Researcher: How does a nanobody grip a surface where long, positively charged side chains sit among small polar and hydrophobic ones? The target is the 50S ribosomal protein L7ae-like protein from Eubacteriaceae.

Target sequence: MLKSFDANTIVVGTRQTVKMIKKDKVSRVYIAKDCDEPIQQRIANLCEEHGIEIEQVDTMEELGEAAGIERKTAAVAKLK

Starting nanobody: QVQLVESGGGVVQAGGSLRLSCAASGSGFSLDEMAWYRQAPGNVRRLVAAIEVEDGDTNYEDSVRGRFTISRDNAENTVSLQMNSLKPEDTAIYYCNVIYEDKDDPVELSSWGQGTQVTVSS

Modeller: The site includes helical residues R15, K22, P38, I39 and R42, and loop residues such as D36. Numbering is sequential along each chain, not an antibody scheme. All structures and binding changes here come from computation, not measurement. Each mutant is compared with the parent, the best design so far.

Researcher: What about S30Y+D57N in the nanobody? S30 in CDR1 hydrogen-bonds to target R15, and D57 in CDR2 forms a salt bridge with target K22.

Modeller: Predicted binding is much weaker, with no reliable pose. Tyrosine adds bulk and asparagine removes a charge; either could be responsible.

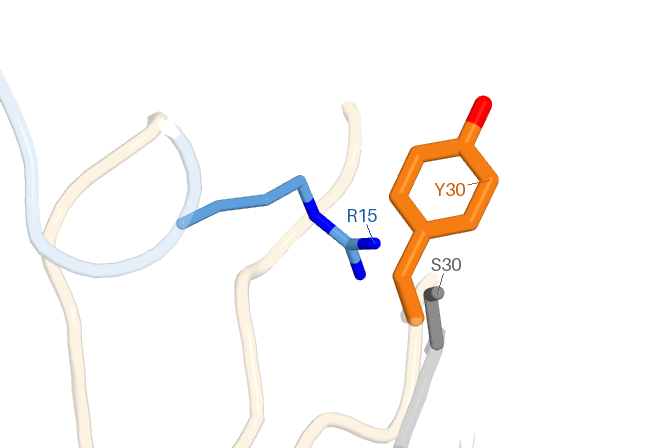
S30Y near target R15, with the old side chain gray, the new one orange and target residues blue. Dashes in these pictures mark polar contacts in a single prediction; the description keeps to bonds found in a majority of the models.

Researcher: And D57N+V107L? V107 in CDR3 only grazes target K72.

Modeller: This is expected to hurt. L107 rests against target M60, K72 and T73, but N57 has no lasting contact. The added packing may not repay the lost salt bridge.

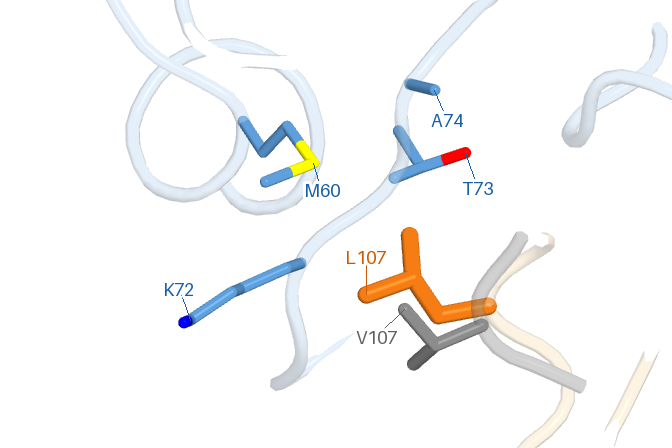
V107L with target M60, K72, T73 and A74.

Researcher: What does S110Y do? This CDR3 serine hydrogen-bonds to target D36 through backbone and side chain, and lies against P38.

Modeller: The calculation disfavors it. The pose shifts: Y110 bonds to target T14 and meets I39 and A74, while binder S30 and D32 lose their polar links to R15. The ring probably cannot fit where serine sits.

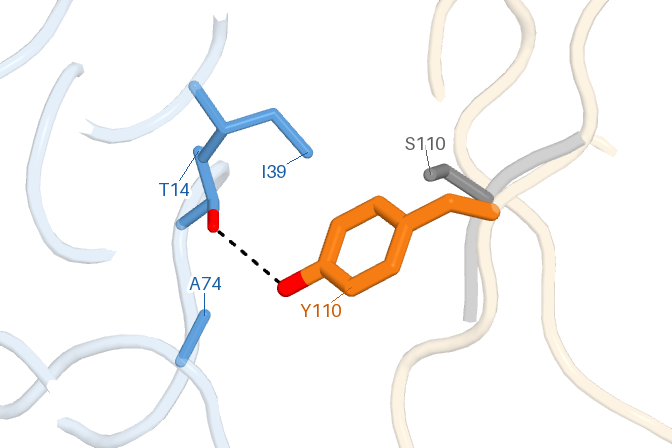
S110Y with target T14, I39 and A74, the old binder overlaid on the new pose.

Researcher: Consider L31T+D55E. L31 in CDR1 brushes target R15, and D55 in CDR2 pairs with K22.

Modeller: The pair is predicted to destabilize the complex severely, leaving no trustworthy pose. Glutamate keeps the charge, so its extra length may matter, or leucine may support CDR1.

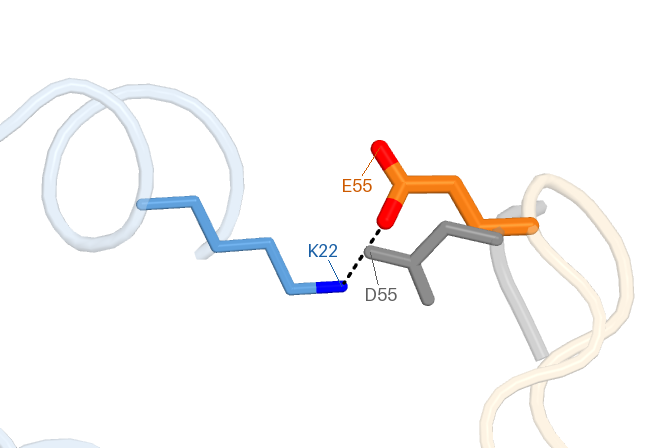
D55E beside target K22.

Researcher: What about D32R, where the CDR1 aspartate forms a salt bridge with target R15?

Modeller: It is strongly disfavored by the calculation, and no dependable pose emerges. A positive charge here is probably repelled by target R15 and R42.

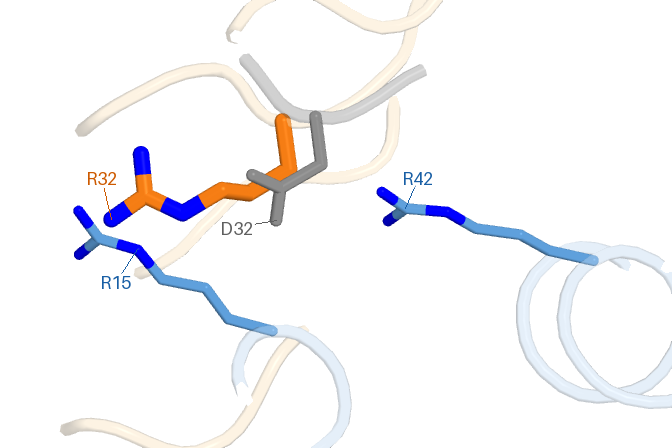
D32R with target R15 and R42.

Researcher: And E52N+N59D in CDR2? E52 pairs with target R42, and N59 lies against N45.

Modeller: Predicted binding is far weaker, and the pose is uncertain. Net charge is unchanged, which suggests that the acid's placement matters, though either mutation could contribute.

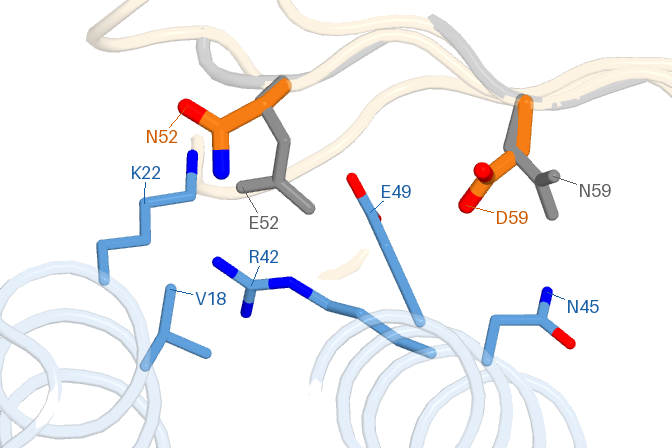
E52N+N59D overlaid on the parent's pose, with target V18, K22, R42, N45 and E49.

Researcher: What does E52Q alone do at that R42 salt bridge?

Modeller: It is expected to hurt badly, with no credible pose. Glutamine is nearly glutamate's shape but neutral, so the charge itself seems necessary.

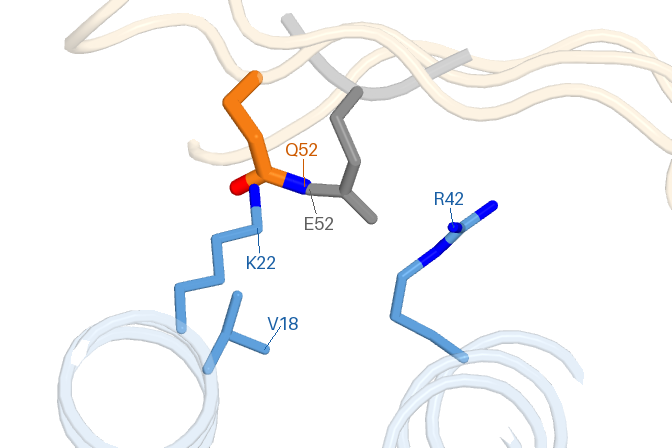
E52Q with target V18, K22 and R42.

Researcher: Consider P106G. This CDR3 proline lightly touches target R71.

Modeller: It is predicted to stabilize the complex and becomes the parent. G106 makes no persistent contact, but binder D32 gains a salt bridge with target R42, and V107 settles against K72. Framework Y37 and L47 lose their contacts, and binder E108 loses one bond to target T14. Glycine's flexibility may let the loop seat differently.

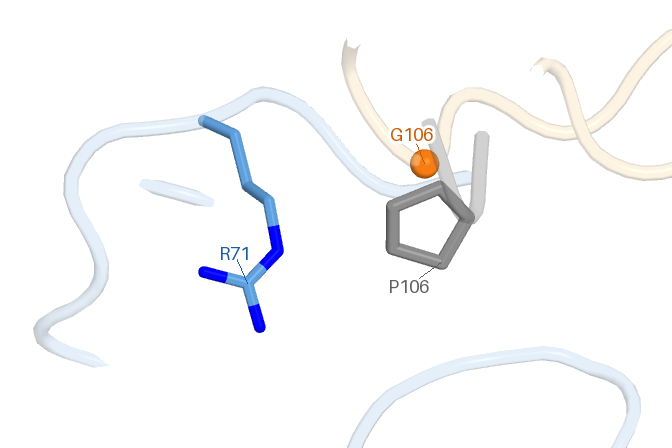
P106G near target R71.

Researcher: What about S30I+D32E? S30 bonds to target R15, and D32 now bridges R15 and R42.

Modeller: Predicted binding is stronger, so both mutations carry forward. I30 has no stable contact. E32 keeps the R42 bridge, lies along R15 and hydrogen-bonds to target T14. Binder E54 gains a bridge to R15, while E101 loses its packing there. Glutamate's reach may help, but neither mutation is isolated.

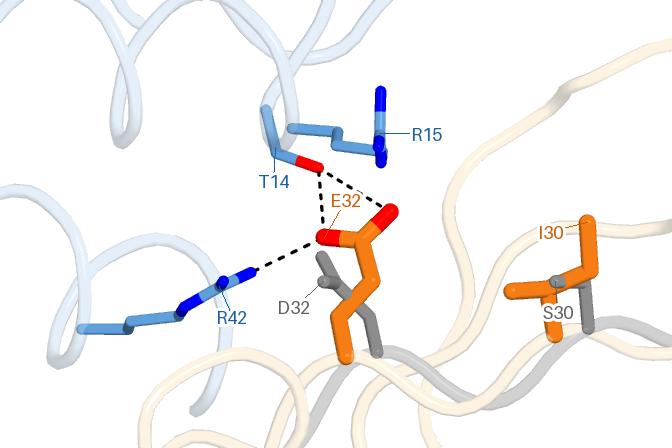
S30I+D32E with target T14, R15 and R42.

Researcher: And S110I, replacing the serine against target D36 and P38?

Modeller: The calculation heavily disfavors it. I110 touches D36, P38 and I39 but loses both hydrogen bonds. Binder E54 loses its R15 bridge, and binder D57 sits near the like-charged target E49. As with tyrosine, bulk seems to disturb the wider fit.

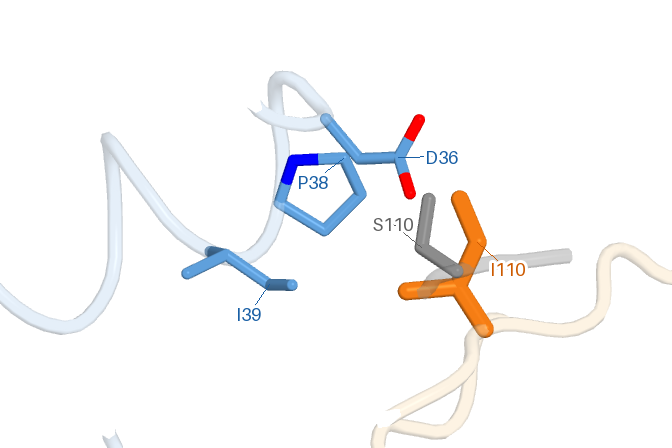
S110I with target D36, P38 and I39.

Researcher: What does G28N+E108D do? G28 in CDR1 has no regular contact. E108 in CDR3 bonds to target T73 and the backbones of T14 and A74.

Modeller: Predicted binding is about the same, and the parent stays. N28 remains out of contact. The shorter D108 gives up T73 and A74 but bonds to both backbone and side chain of T14, perhaps an even trade.

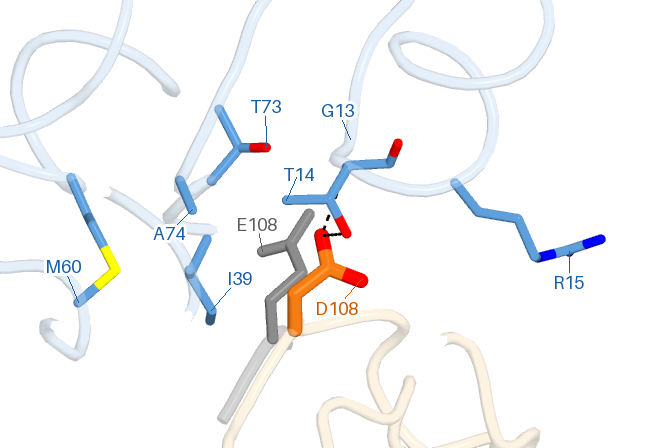
E108D with target G13, T14, R15, I39, M60, T73 and A74.

Researcher: Consider E101F+E108K. E101 in CDR3 now just skims target R15, and E108 holds T14, T73 and A74.

Modeller: This is predicted to destabilize the complex greatly, with no reliable pose. Lysine cannot accept hydrogen bonds from backbone NH groups as a carboxylate can, though losing the acid near R15 may also count.

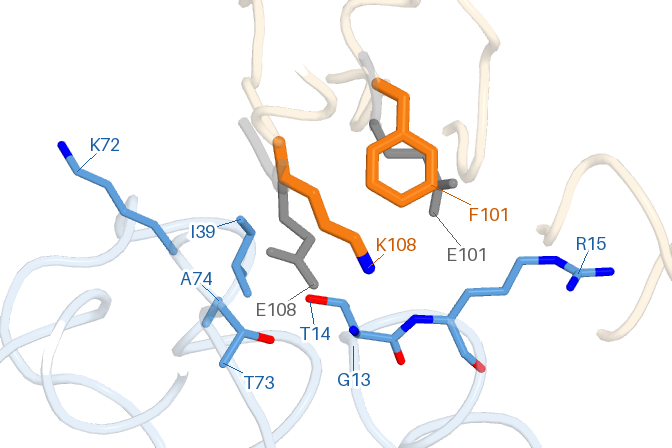
E101F+E108K with target G13, T14, R15, I39, K72, T73 and A74.

Researcher: What about D55V, at the salt bridge with target K22?

Modeller: Predicted binding is much weaker. V55 makes no sustained contact, and binder E52 also loses its bridge to target R42. The aspartate may help anchor CDR2 as a whole.

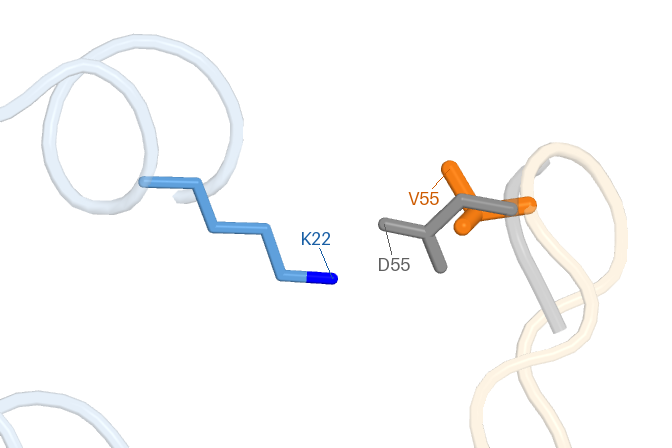
D55V beside target K22.

Researcher: And S110K, where serine bonds to target D36 and lies against P38?

Modeller: It is expected to hurt severely, and the pose is unresolved. Although lysine could in principle pair with D36, all three larger replacements fare worse, suggesting limited room.

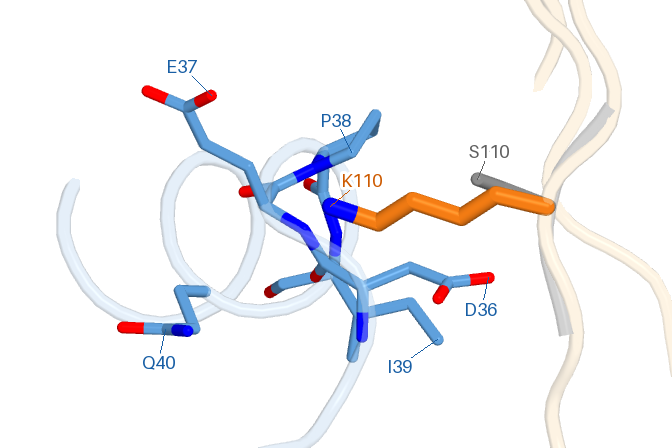
S110K overlaid on the parent's pose, with target D36, E37, P38, I39 and Q40.

Researcher: What does E52Q+L109F do? E52 bridges target R42, and L109 in CDR3 grazes D36 and I39.

Modeller: The calculation strongly disfavors it and gives no convincing pose. E52Q does this alone on an earlier parent, so phenylalanine's effect is unclear.

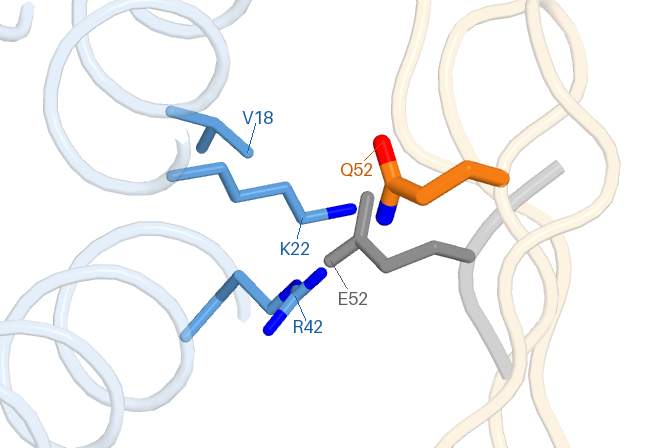
E52Q from the E52Q+L109F mutant, with target V18, K22 and R42.

Researcher: And E52Q+L109M, at those same contacts?

Modeller: Predicted binding is far weaker, again without a dependable pose. Flexible methionine apparently cannot offset the missing charge either.

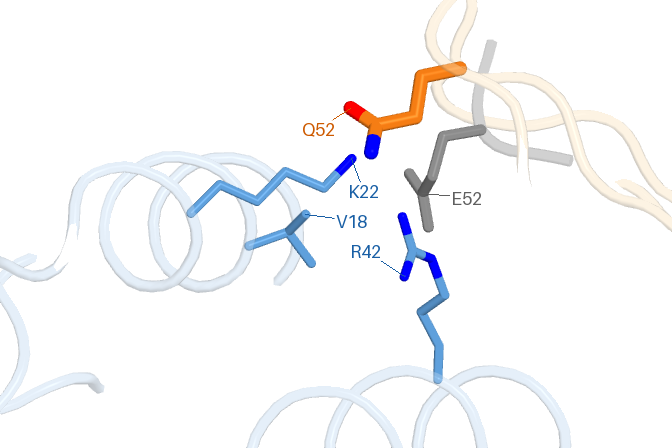
E52Q from the E52Q+L109M mutant, with target V18, K22 and R42.

Researcher: Consider E32R+E54D. E32 contacts target T14, R15 and R42, and E54 in CDR2 bridges R15.

Modeller: It is expected to hurt greatly, with no credible pose. Repulsion of the arginine is plausible, as with D32R, and would mask any effect of shortening E54.

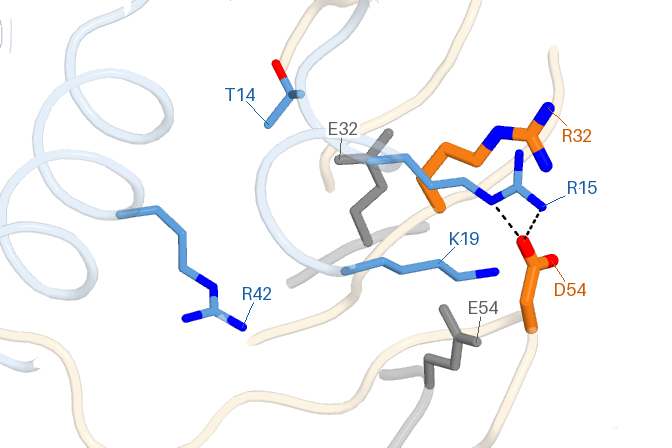
E32R+E54D with target T14, R15, K19 and R42.

Researcher: What about E108D+L109K? E108 holds target T14, T73 and A74, while L109 brushes D36 and I39.

Modeller: The pair is predicted to stabilize the complex and is kept. D108 again concentrates on T14, and K109 only skims D36 and I39. The neutral G28N+E108D result hints that lysine contributes, perhaps through attraction to D36, but it is never isolated and the contacts do not explain the gain.

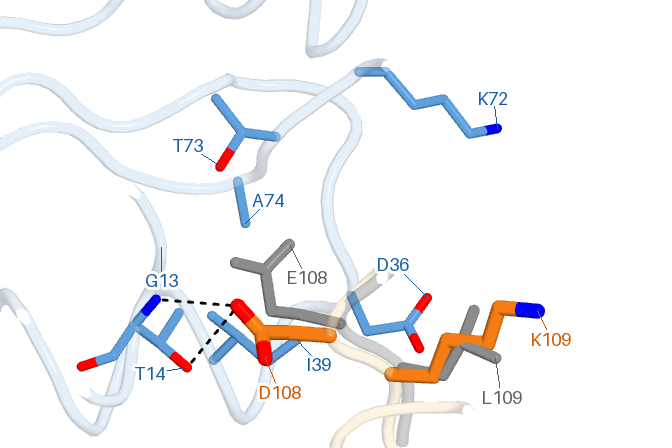
E108D+L109K with target G13, T14, D36, I39, K72, T73 and A74.

Researcher: Which design is best overall?

Modeller: The one combining S30I+D32E+P106G+E108D+L109K. Its predicted binding is much stronger than the starting design's, and its interface is modelled with confidence.

Final nanobody: QVQLVESGGGVVQAGGSLRLSCAASGSGFILEEMAWYRQAPGNVRRLVAAIEVEDGDTNYEDSVRGRFTISRDNAENTVSLQMNSLKPEDTAIYYCNVIYEDKDDGVDKSSWGQGTQVTVSS

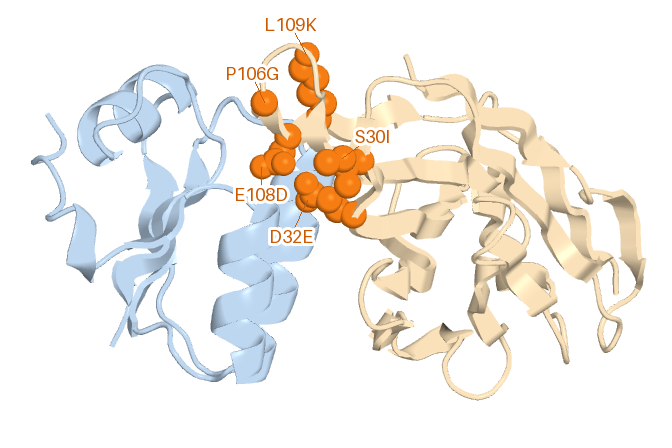
The final complex, with the target pale blue, the binder pale orange and side chains differing from the start as orange spheres.

Researcher: What does this target want from a binder?

Modeller: The predictions favor well-placed acids: binder E32, E33 and E52 around target R42, D55 and D57 at target K22, and a carboxylate at binder 108 bonding to target T14. The evidence is most direct for positions 32, 52 and 55.

Binder N97, I99 and W112 cover target P38, and V107 rests on target K72, although these supports are largely untested. The predictions also favor a small serine at binder 110, glycine at 106, and lysine at 109 together with D108. They disfavor arginine at 32, neutral residues at 52 or 55, and larger side chains at 110, even those that add contacts.